Q: The target is a DUF1285 domain-containing protein from Thalassolituus: MTLDELAHQLGIKATSSKLPPVMSWNPELSGDMDMVIRKDGTWWHEGVKIERKKLVQVFSTILRKEGDDYFLLTPVEKWRIRVEDLPFVVNMIERDQGGLFAALNIDGVVEITTDNFALSELDGLMIPMIHIRDGLWARFSRNAYYQLIEECDAIEDATPEVSVRGGLVSLG

The starting binder is this nanobody: QVQLVESGGGLVQPGGRLRLSCAASGFTFGKSYMQWYRQSPGTERELVAAIYSGGGRTDYGDSVKGRFTISRDNAKTTVYLEMNSLKPEDTATYYCSAVNSPSSYWGRGTQVTVSS

A model of the two together, with the target as the first chain:
């Protein structure tokens, strides 16, 4: 399937605020697509970076993770893609009163909570990640992780912690 | 080690009901995104239902909406699938899956057969 064909099936509905009901669809596997989400959250089709932000945002709405595999789905097609680390990236964080918020590379904001925050290994280090939806997670970028460390009040030699709405999250 | 053990499958008549259970251990269950899949011989596996870690959001495949209900008990580290109005086309091996990014885990499955 080409990018134009996939975009056509979506009906160019990028302005809709409502996510497609991807979790309800079960089409037959159509095959592998040469699409890669790189560690920095950029999307590459057939070795060429997709520069159109709206197109990346639209494709991100039809992602589904099944086991260790990732797919792009429409009601009638299912294409396996490759994801190098996690499908989304936290570009920056911002404190707003008592809440701490993450801004995503795919345009969106998610509040960091004790329920959606975790650490996982990336290149030998335990790096923060947050759950966005449907088993899809975002990795903290280097800049966002630095910002998170700056939110810590703890004296060193203790596990760093950051205050979020509902409690504390640990950096390790 | 992570374990997911499904149970509650069996032979049932059309129109019948079953309740599947998936007992989990070896990971932080309260933060996990849990799913049920099914697969019949010669077909691709099919997403049946999914439930968020807090239990507040659920999703269902179109073929089972209104007939199946997913739920979880975080204190018992168990996810359930209540299956009502069963049809022959629901015959499959049912698998529990835990999505704890970056890794995912699968159970061995339990057989459900809907036949007269």
């Amino acid at each position: 399937m080409t990018l134009d064909e996939l975009a056509h099936q979506l009906g160019i509905k990028a302005t809709s605020s409502k996510l497609p009901p991807v979790m309800s669809w079960n089409p037959e596997l159509s095959g592998d697509m040469d699409m890669v989400i790189r560690k920095d959250g950029t999307w590459w089709h057939e070795g060429v970076k997709i520069e159109r932000k709206k197109l990346v945002q639209v494709f991100s709405t039809i992602l589904r993770k099944e086991g260790d595999d990732y797919f792009l789905l429409t009601p009638v097609e299912k294409w396996r893609i490759r994801v190098e680390d996690l499908p989304f990236v936290v570009n920056m964080i911002e404190r707003d009163q008592g809440g701490l918020f993450a801004a995503l590379n795919i345009d969106g904001v998610v509040e960091i909570t004790t329920d959606n925050f975790a650490l996982s290994e990336l290149d030998g280090l335990m790096i923060p990640m947050i759950h966005i939806r449907d088993g899809l997670w975002a990795r903290f970028s280097r800049n966002a992780y630095y910002q998170l460390i700056e939110e810590c009040d703890a004296i060193e030699d203790a596990t760093p912690e950051v205050s979020v709405r509902g409690g504390l999250v640990s950096l390790g | 080690q992570v374990q997911l053990v499904e149970s509650g499958g069996g032979l049932v008549q059309p129109g019948g009901r079953l309740r599947l259970s998936c007992a989990a251990s070896g990971f932080t269950f309260g933060k996990s995104y849990m799913q049920w899949y099914r697969q019949s011989p010669g077909t691709e596996r099919e997403l049946v239902a999914a439930i968020y870690s807090g239990g507040g959001r659920t999703d269902y495949g179109d073929s089972v909406k209104g007939r199946f209900t997913i739920s979880r008990d975080n204190a018992k580290t168990t996810v359930y699938l209540e299956m009502n109005s069963l049809k022959p086309e629901d015959t499959a091996t049912y698998y529990c899956s835990a999505v704890n990014s970056p890794s995912s885990y699968w159970g061995r499955g339990t057989q459900v057969t809907v036949s007269s």

A: All structures and binding effects discussed here are predicted by computation, not measured in a laboratory.

Q: What does Y33W/A50N/R57Y do to the nanobody?

A: It is predicted to weaken binding greatly, so the starting design remains the running best. Originally, binder Y33 lies against target D134 and G135, A50 grazes target M23, and R57 forms a salt bridge with target D134. The mutant cannot be placed reliably on the target. Losing the charge pair or crowding the site could explain this, but the mutations cannot be judged separately.

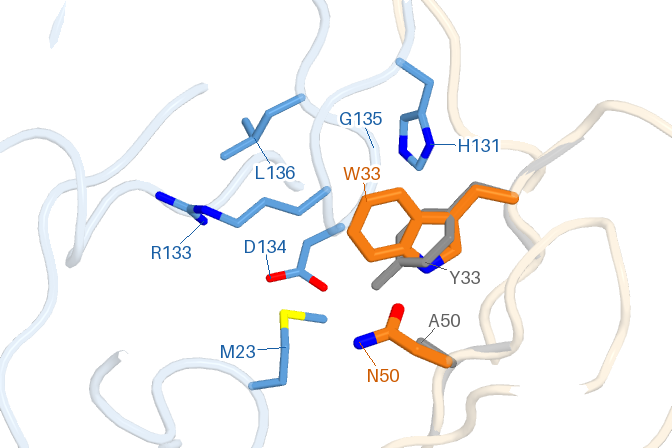
Y33W and A50N are overlaid on the earlier pose near target M23, D134 and G135, with old side chains gray, new ones orange and target residues blue. The close-ups each come from a single predicted structure, whose polar contacts are dashed; the text follows the consensus of the predictions, so the two can differ.

Q: What about N100F/S101T/S104G, in CDR3?

A: This mutant is expected to be a stronger binder and becomes the running best. Binder N100 has no steady contact, whereas F100 and T101 both brush target M129 and W137, where S101 previously rested. G104 gives up serine's hydrogen bonds to target K65 and G67 but keeps its backbone bond to target D68. Nearby, binder P102 gains a backbone hydrogen bond to target K65 and contact with target L86. The loop may settle better as a whole, though no single mutation can take the credit.

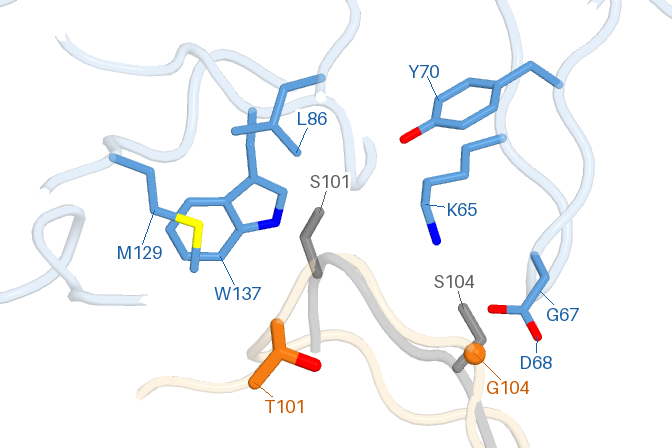
S104G and S101T are shown with target K65, G67, D68, M129 and W137.

Q: How does Q35N, in CDR1, fare?

A: It is predicted to weaken binding and is dropped. Binder Q35 just reaches target M23 and K65, while asparagine, one methylene shorter, makes no lasting contact. That suggests even this light touch is useful.

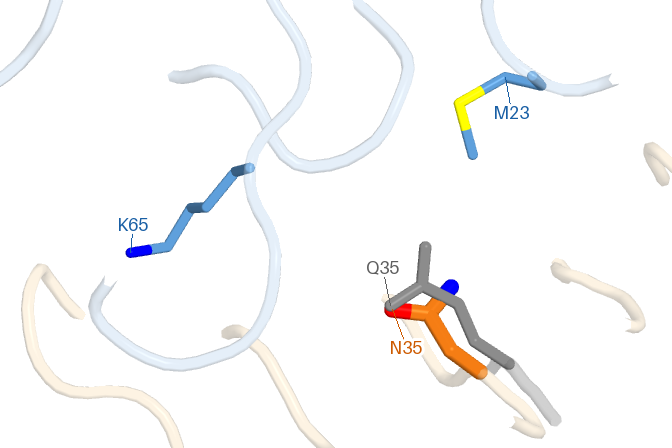
Q35N appears beside target M23 and K65.

Q: And P102S/S103N/G104V?

A: A far weaker binder is expected, so the running best stands. In it, binder P102 rests on target L86 and M129, S103 skims target K65 and D68, and the backbones of P102 and G104 bond to those two charged residues. The mutant has no dependable modelled position. Replacing both a rigid proline and a flexible glycine may disturb the loop's shape.

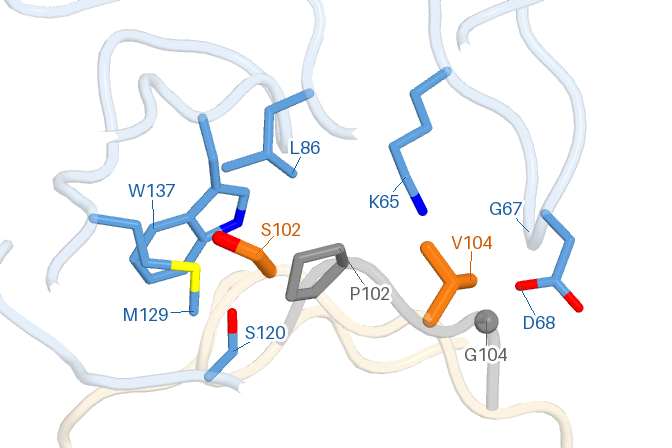
P102S and G104V are overlaid on the earlier pose near target K65, D68, L86 and M129.

Q: What happens with Y33G/P102W?

A: The pair is predicted to weaken binding sharply and is not kept. It removes the CDR1 ring that covers target D134 and G135, and puts a bulky ring where proline meets target L86 and M129. A cavity or a clash is plausible, but the mutant's placement is too uncertain to tell.

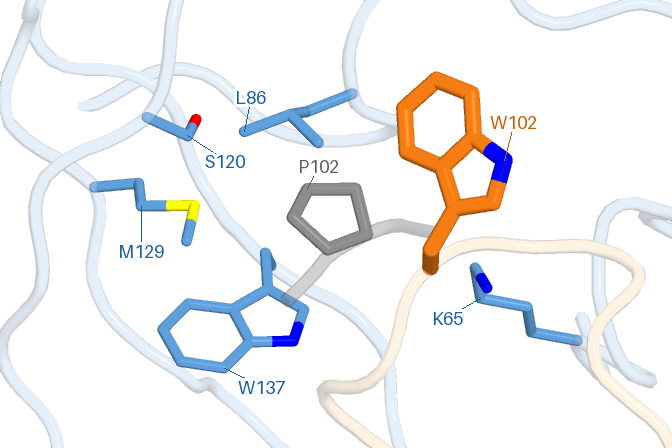
P102W is overlaid on the earlier pose beside target K65, L86 and M129.

Q: What does V99E/T101G do?

A: It is predicted to strengthen binding, giving a new running best. Binder V99 touches target G135, while E99 instead lies along target K65 and hydrogen-bonds to the backbone of target G67. An acidic side chain should suit the neighborhood of a lysine, although no salt bridge is modelled. G101 keeps threonine's faint contacts with target M129 and W137 and also skims target K65, Y70 and L86. Either mutation, or both, could supply the gain.

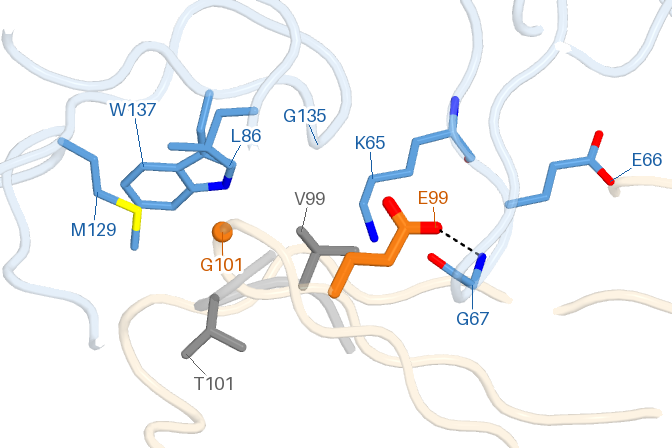
V99E and T101G are shown among target K65, G67, M129, G135 and W137.

Q: How about S103N alone?

A: Predicted binding is essentially unchanged, so serine stays. Binder S103 now has a backbone hydrogen bond to target K65, which N103 trades for glancing contacts with target K65, D68 and S120. This tolerance hints that P102S or G104V drove the earlier triple mutant's loss, although the surrounding loop has since changed.

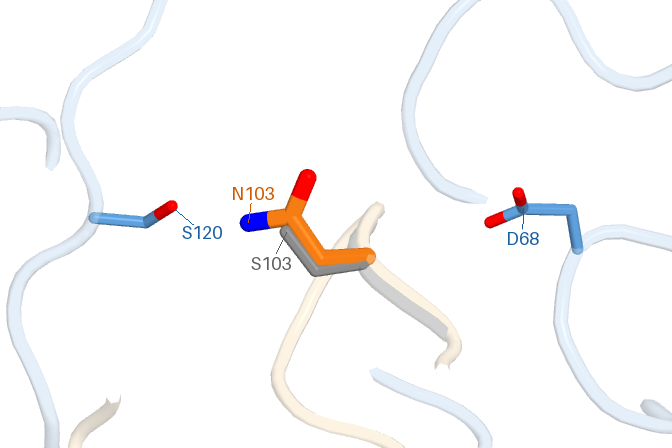
S103N appears with target D68 and S120.

Q: What is the effect of Y33R?

A: This mutant is expected to be a much weaker binder and is set aside. Arginine still lies against target D134 and G135 and adds hydrogen bonds to the backbones of target K65 and D134. However, tyrosine's contact with target M23 disappears, and binder Y52 loses its contact with target R133 and its bond to the target D134 backbone. New hydrogen bonds apparently cannot replace the fit of the tyrosine ring.

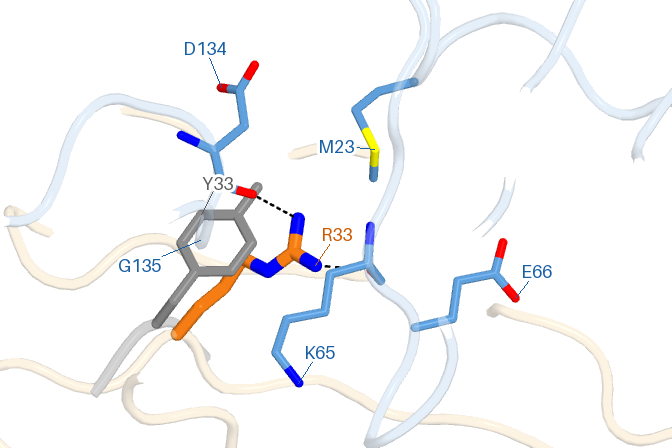
Y33R is shown with target M23, K65, D134 and G135.

Q: And S53A/E99G?

A: It is predicted to weaken binding severely, leaving the running best unchanged. Binder S53, in CDR2, only grazes target D115, while E99 engages target K65 and G67. No trustworthy pose emerges for the mutant. Position 99 has more to lose, but this pair alone cannot settle the cause.

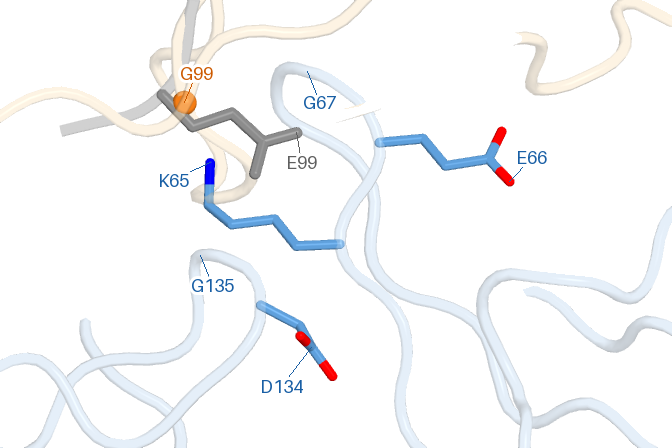
E99G is overlaid on the earlier pose near target K65, E66 and G67.

Q: What does S53A do by itself?

A: It is expected to give a stronger binder and joins the running best. Alanine grazes target D115 just as serine does, and binder Y33 and L47 lose some contacts, so the interface does not explain the gain. The result does point to E99G as the damaging half of the previous pair.

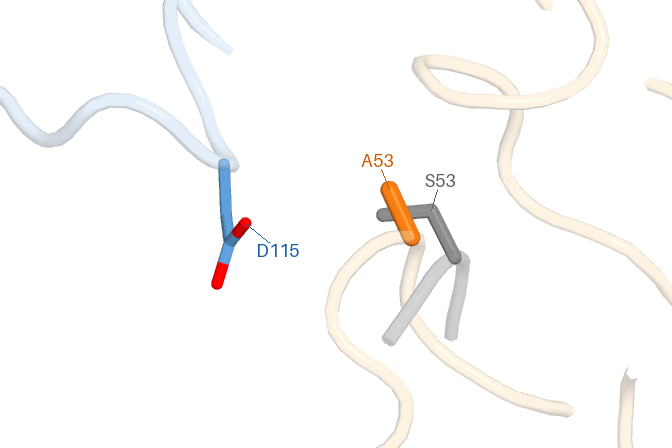
S53A appears next to target D115.

Q: How does G104Q/Y105R compare?

A: A large weakening of binding is predicted, and neither mutation is kept. Binder Q104 leans on target G67 but lacks glycine's backbone hydrogen bond to target D68. R105 loses tyrosine's light contact with target G67, and binder E99 no longer bonds to that residue. A long side chain at 104 may displace the loop, though the arginine could also contribute.

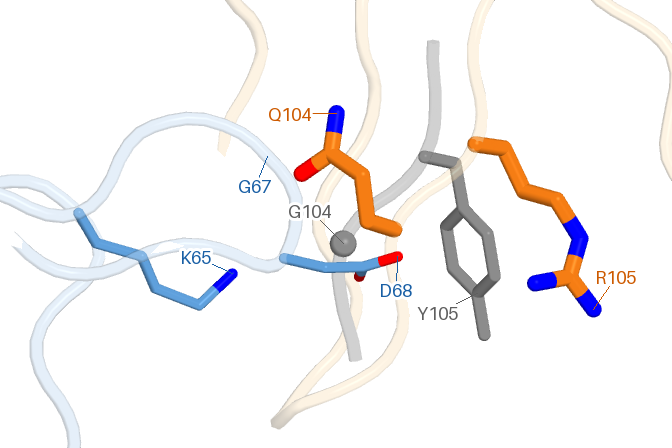
G104Q and Y105R are shown with target K65, G67 and D68.

Q: What about P102E?

A: It is expected to bind about as well as the running best, which retains proline. Binder P102 rests against target L86. Glutamate instead makes a hydrogen bond to target S120 and a salt bridge with target R139, but sits close to the target's negatively charged D85. Repulsion and lost nonpolar contact may cancel the new attractions.

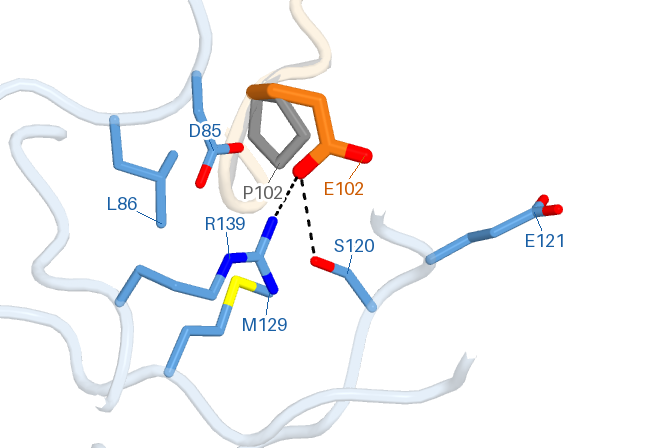
P102E appears among target D85, L86, S120 and R139.

Q: What comes of G54R/R57H/S97F?

A: This mutant is predicted to be a far weaker binder and is discarded. In CDR2, R54 turns a faint contact with target D115 into a salt bridge, but H57 loses arginine's bridge to target D134. In CDR3, F97 presses on target G67, which serine only brushes, and binder E99 loses its bond there. The new charge pair seems unable to offset the other changes, whose separate costs are unknown.

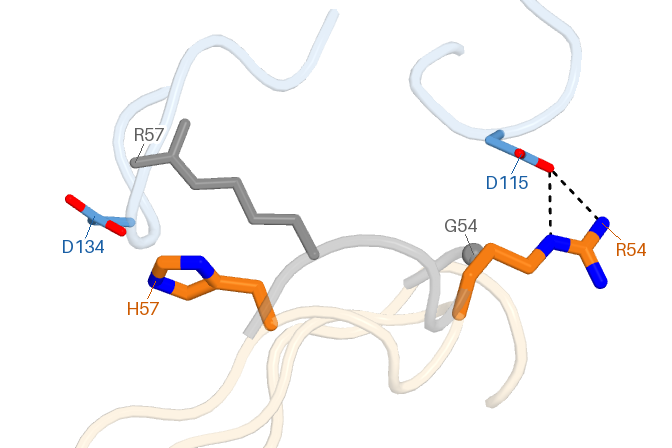
G54R and R57H are shown with target D115 and D134.

Q: And Y33H/S103Q?

A: It is predicted to weaken binding greatly, so the running best holds. Binder Q103 preserves serine's backbone bond to target K65. H33 hydrogen-bonds to target H131 and touches target W137, but gives up tyrosine's contact with target D134, while binder Y52 again loses its bond to that residue's backbone. The resemblance to Y33R makes histidine the likelier cause, without proving it.

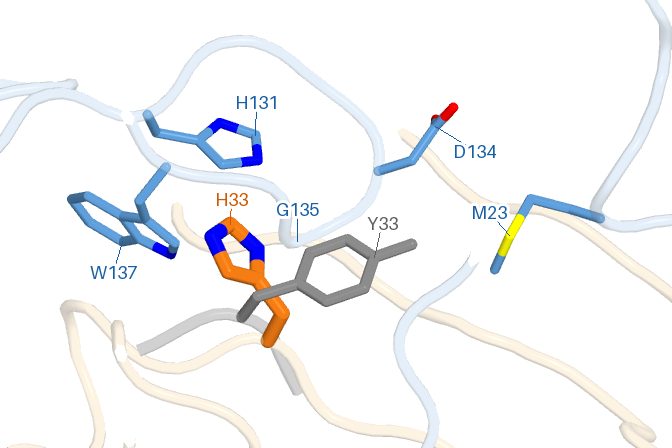
Y33H appears with target H131, D134, G135 and W137.

Q: How does G54H fare?

A: No appreciable change in binding is predicted, and glycine stays. Binder H54 lies against target D115, which glycine scarcely reaches. There seems to be room for a larger residue here, but little reward for filling it.

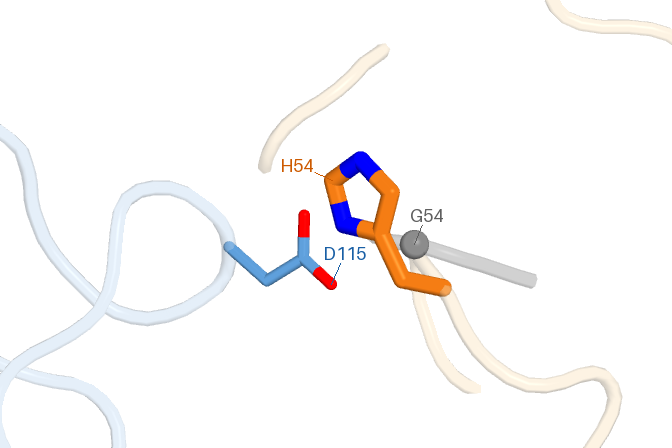
G54H is shown beside target D115.

Q: What does F100Q/G104P do?

A: A weaker binder is expected, so it is not carried forward. In the running best, binder F100 sits on a hydrophobic patch of target A118, M129 and W137, whereas polar Q100 finds no steady partner. Binder P104 touches target G67 and D68, but glycine's backbone hydrogen bond is gone, consistent with proline lacking an amide hydrogen. Either loss could matter.

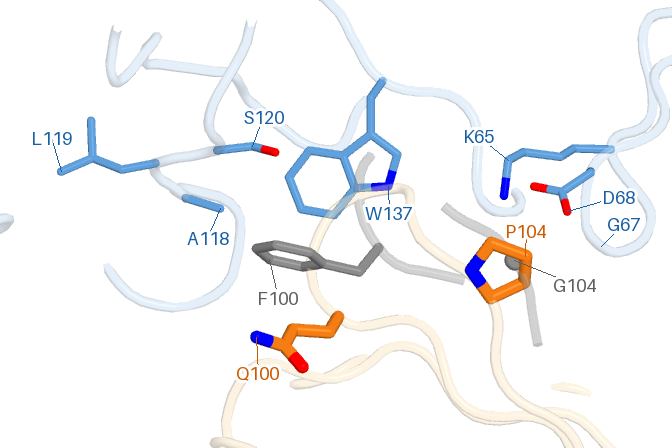
F100Q and G104P appear with target G67, D68, A118 and W137.

Q: What about Y33D?

A: It is predicted to weaken binding sharply, and tyrosine stays. Binder D33 hydrogen-bonds to the backbone of target G135 but loses the ring's packing across target H131, D134 and G135. Binder Y52 also loses contact with target H131. A negative charge near target D134 may hurt, but since arginine fares poorly too, the missing tyrosine is the simpler explanation.

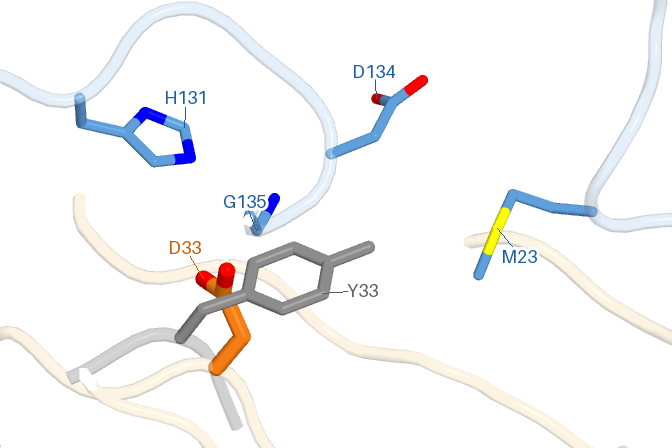
Y33D is shown with target M23, H131, D134 and G135.

Q: Which design is best overall?

A: The one carrying S53A/V99E/N100F/S101G/S104G, which is expected to be a much stronger binder than the start and has a confidently modelled interface.

Its sequence is: QVQLVESGGGLVQPGGRLRLSCAASGFTFGKSYMQWYRQSPGTERELVAAIYAGGGRTDYGDSVKGRFTISRDNAKTTVYLEMNSLKPEDTATYYCSAEFGPSGYWGRGTQVTVSS

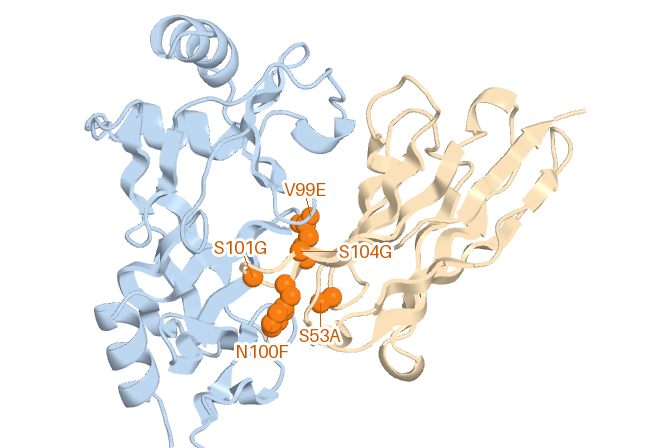
The whole final complex shows the target in pale blue and the binder in pale orange, with side chains that differ from the start as orange spheres.

Q: What does this target want from a binder?

A: The predictions favor tyrosine at binder position 33, working beside Y52 against the target stretch from H131 to G135, with positively charged binder R57 paired to target D134. In CDR3, they favor a combination of glutamate at 99 beside target K65 and G67, a hydrophobic ring at 100 over target A118, M129 and W137, and glycines at 101 and 104. The backbone at binder positions 103 and 104 bonds to target K65 and D68, respectively. Alanine is preferred to serine at binder position 53 for unclear reasons, while 54, 102 and 103 tolerate the single mutations tried.

The predictions argue against replacing binder Y33 or cutting E99 down to glycine. Less directly, because those mutations come in combinations, they also disfavor removing binder R57 or F100, or putting valine, glutamine or proline at 104. An added hydrogen bond or salt bridge is no assurance of stronger predicted binding when it costs existing packing or sits beside a like charge.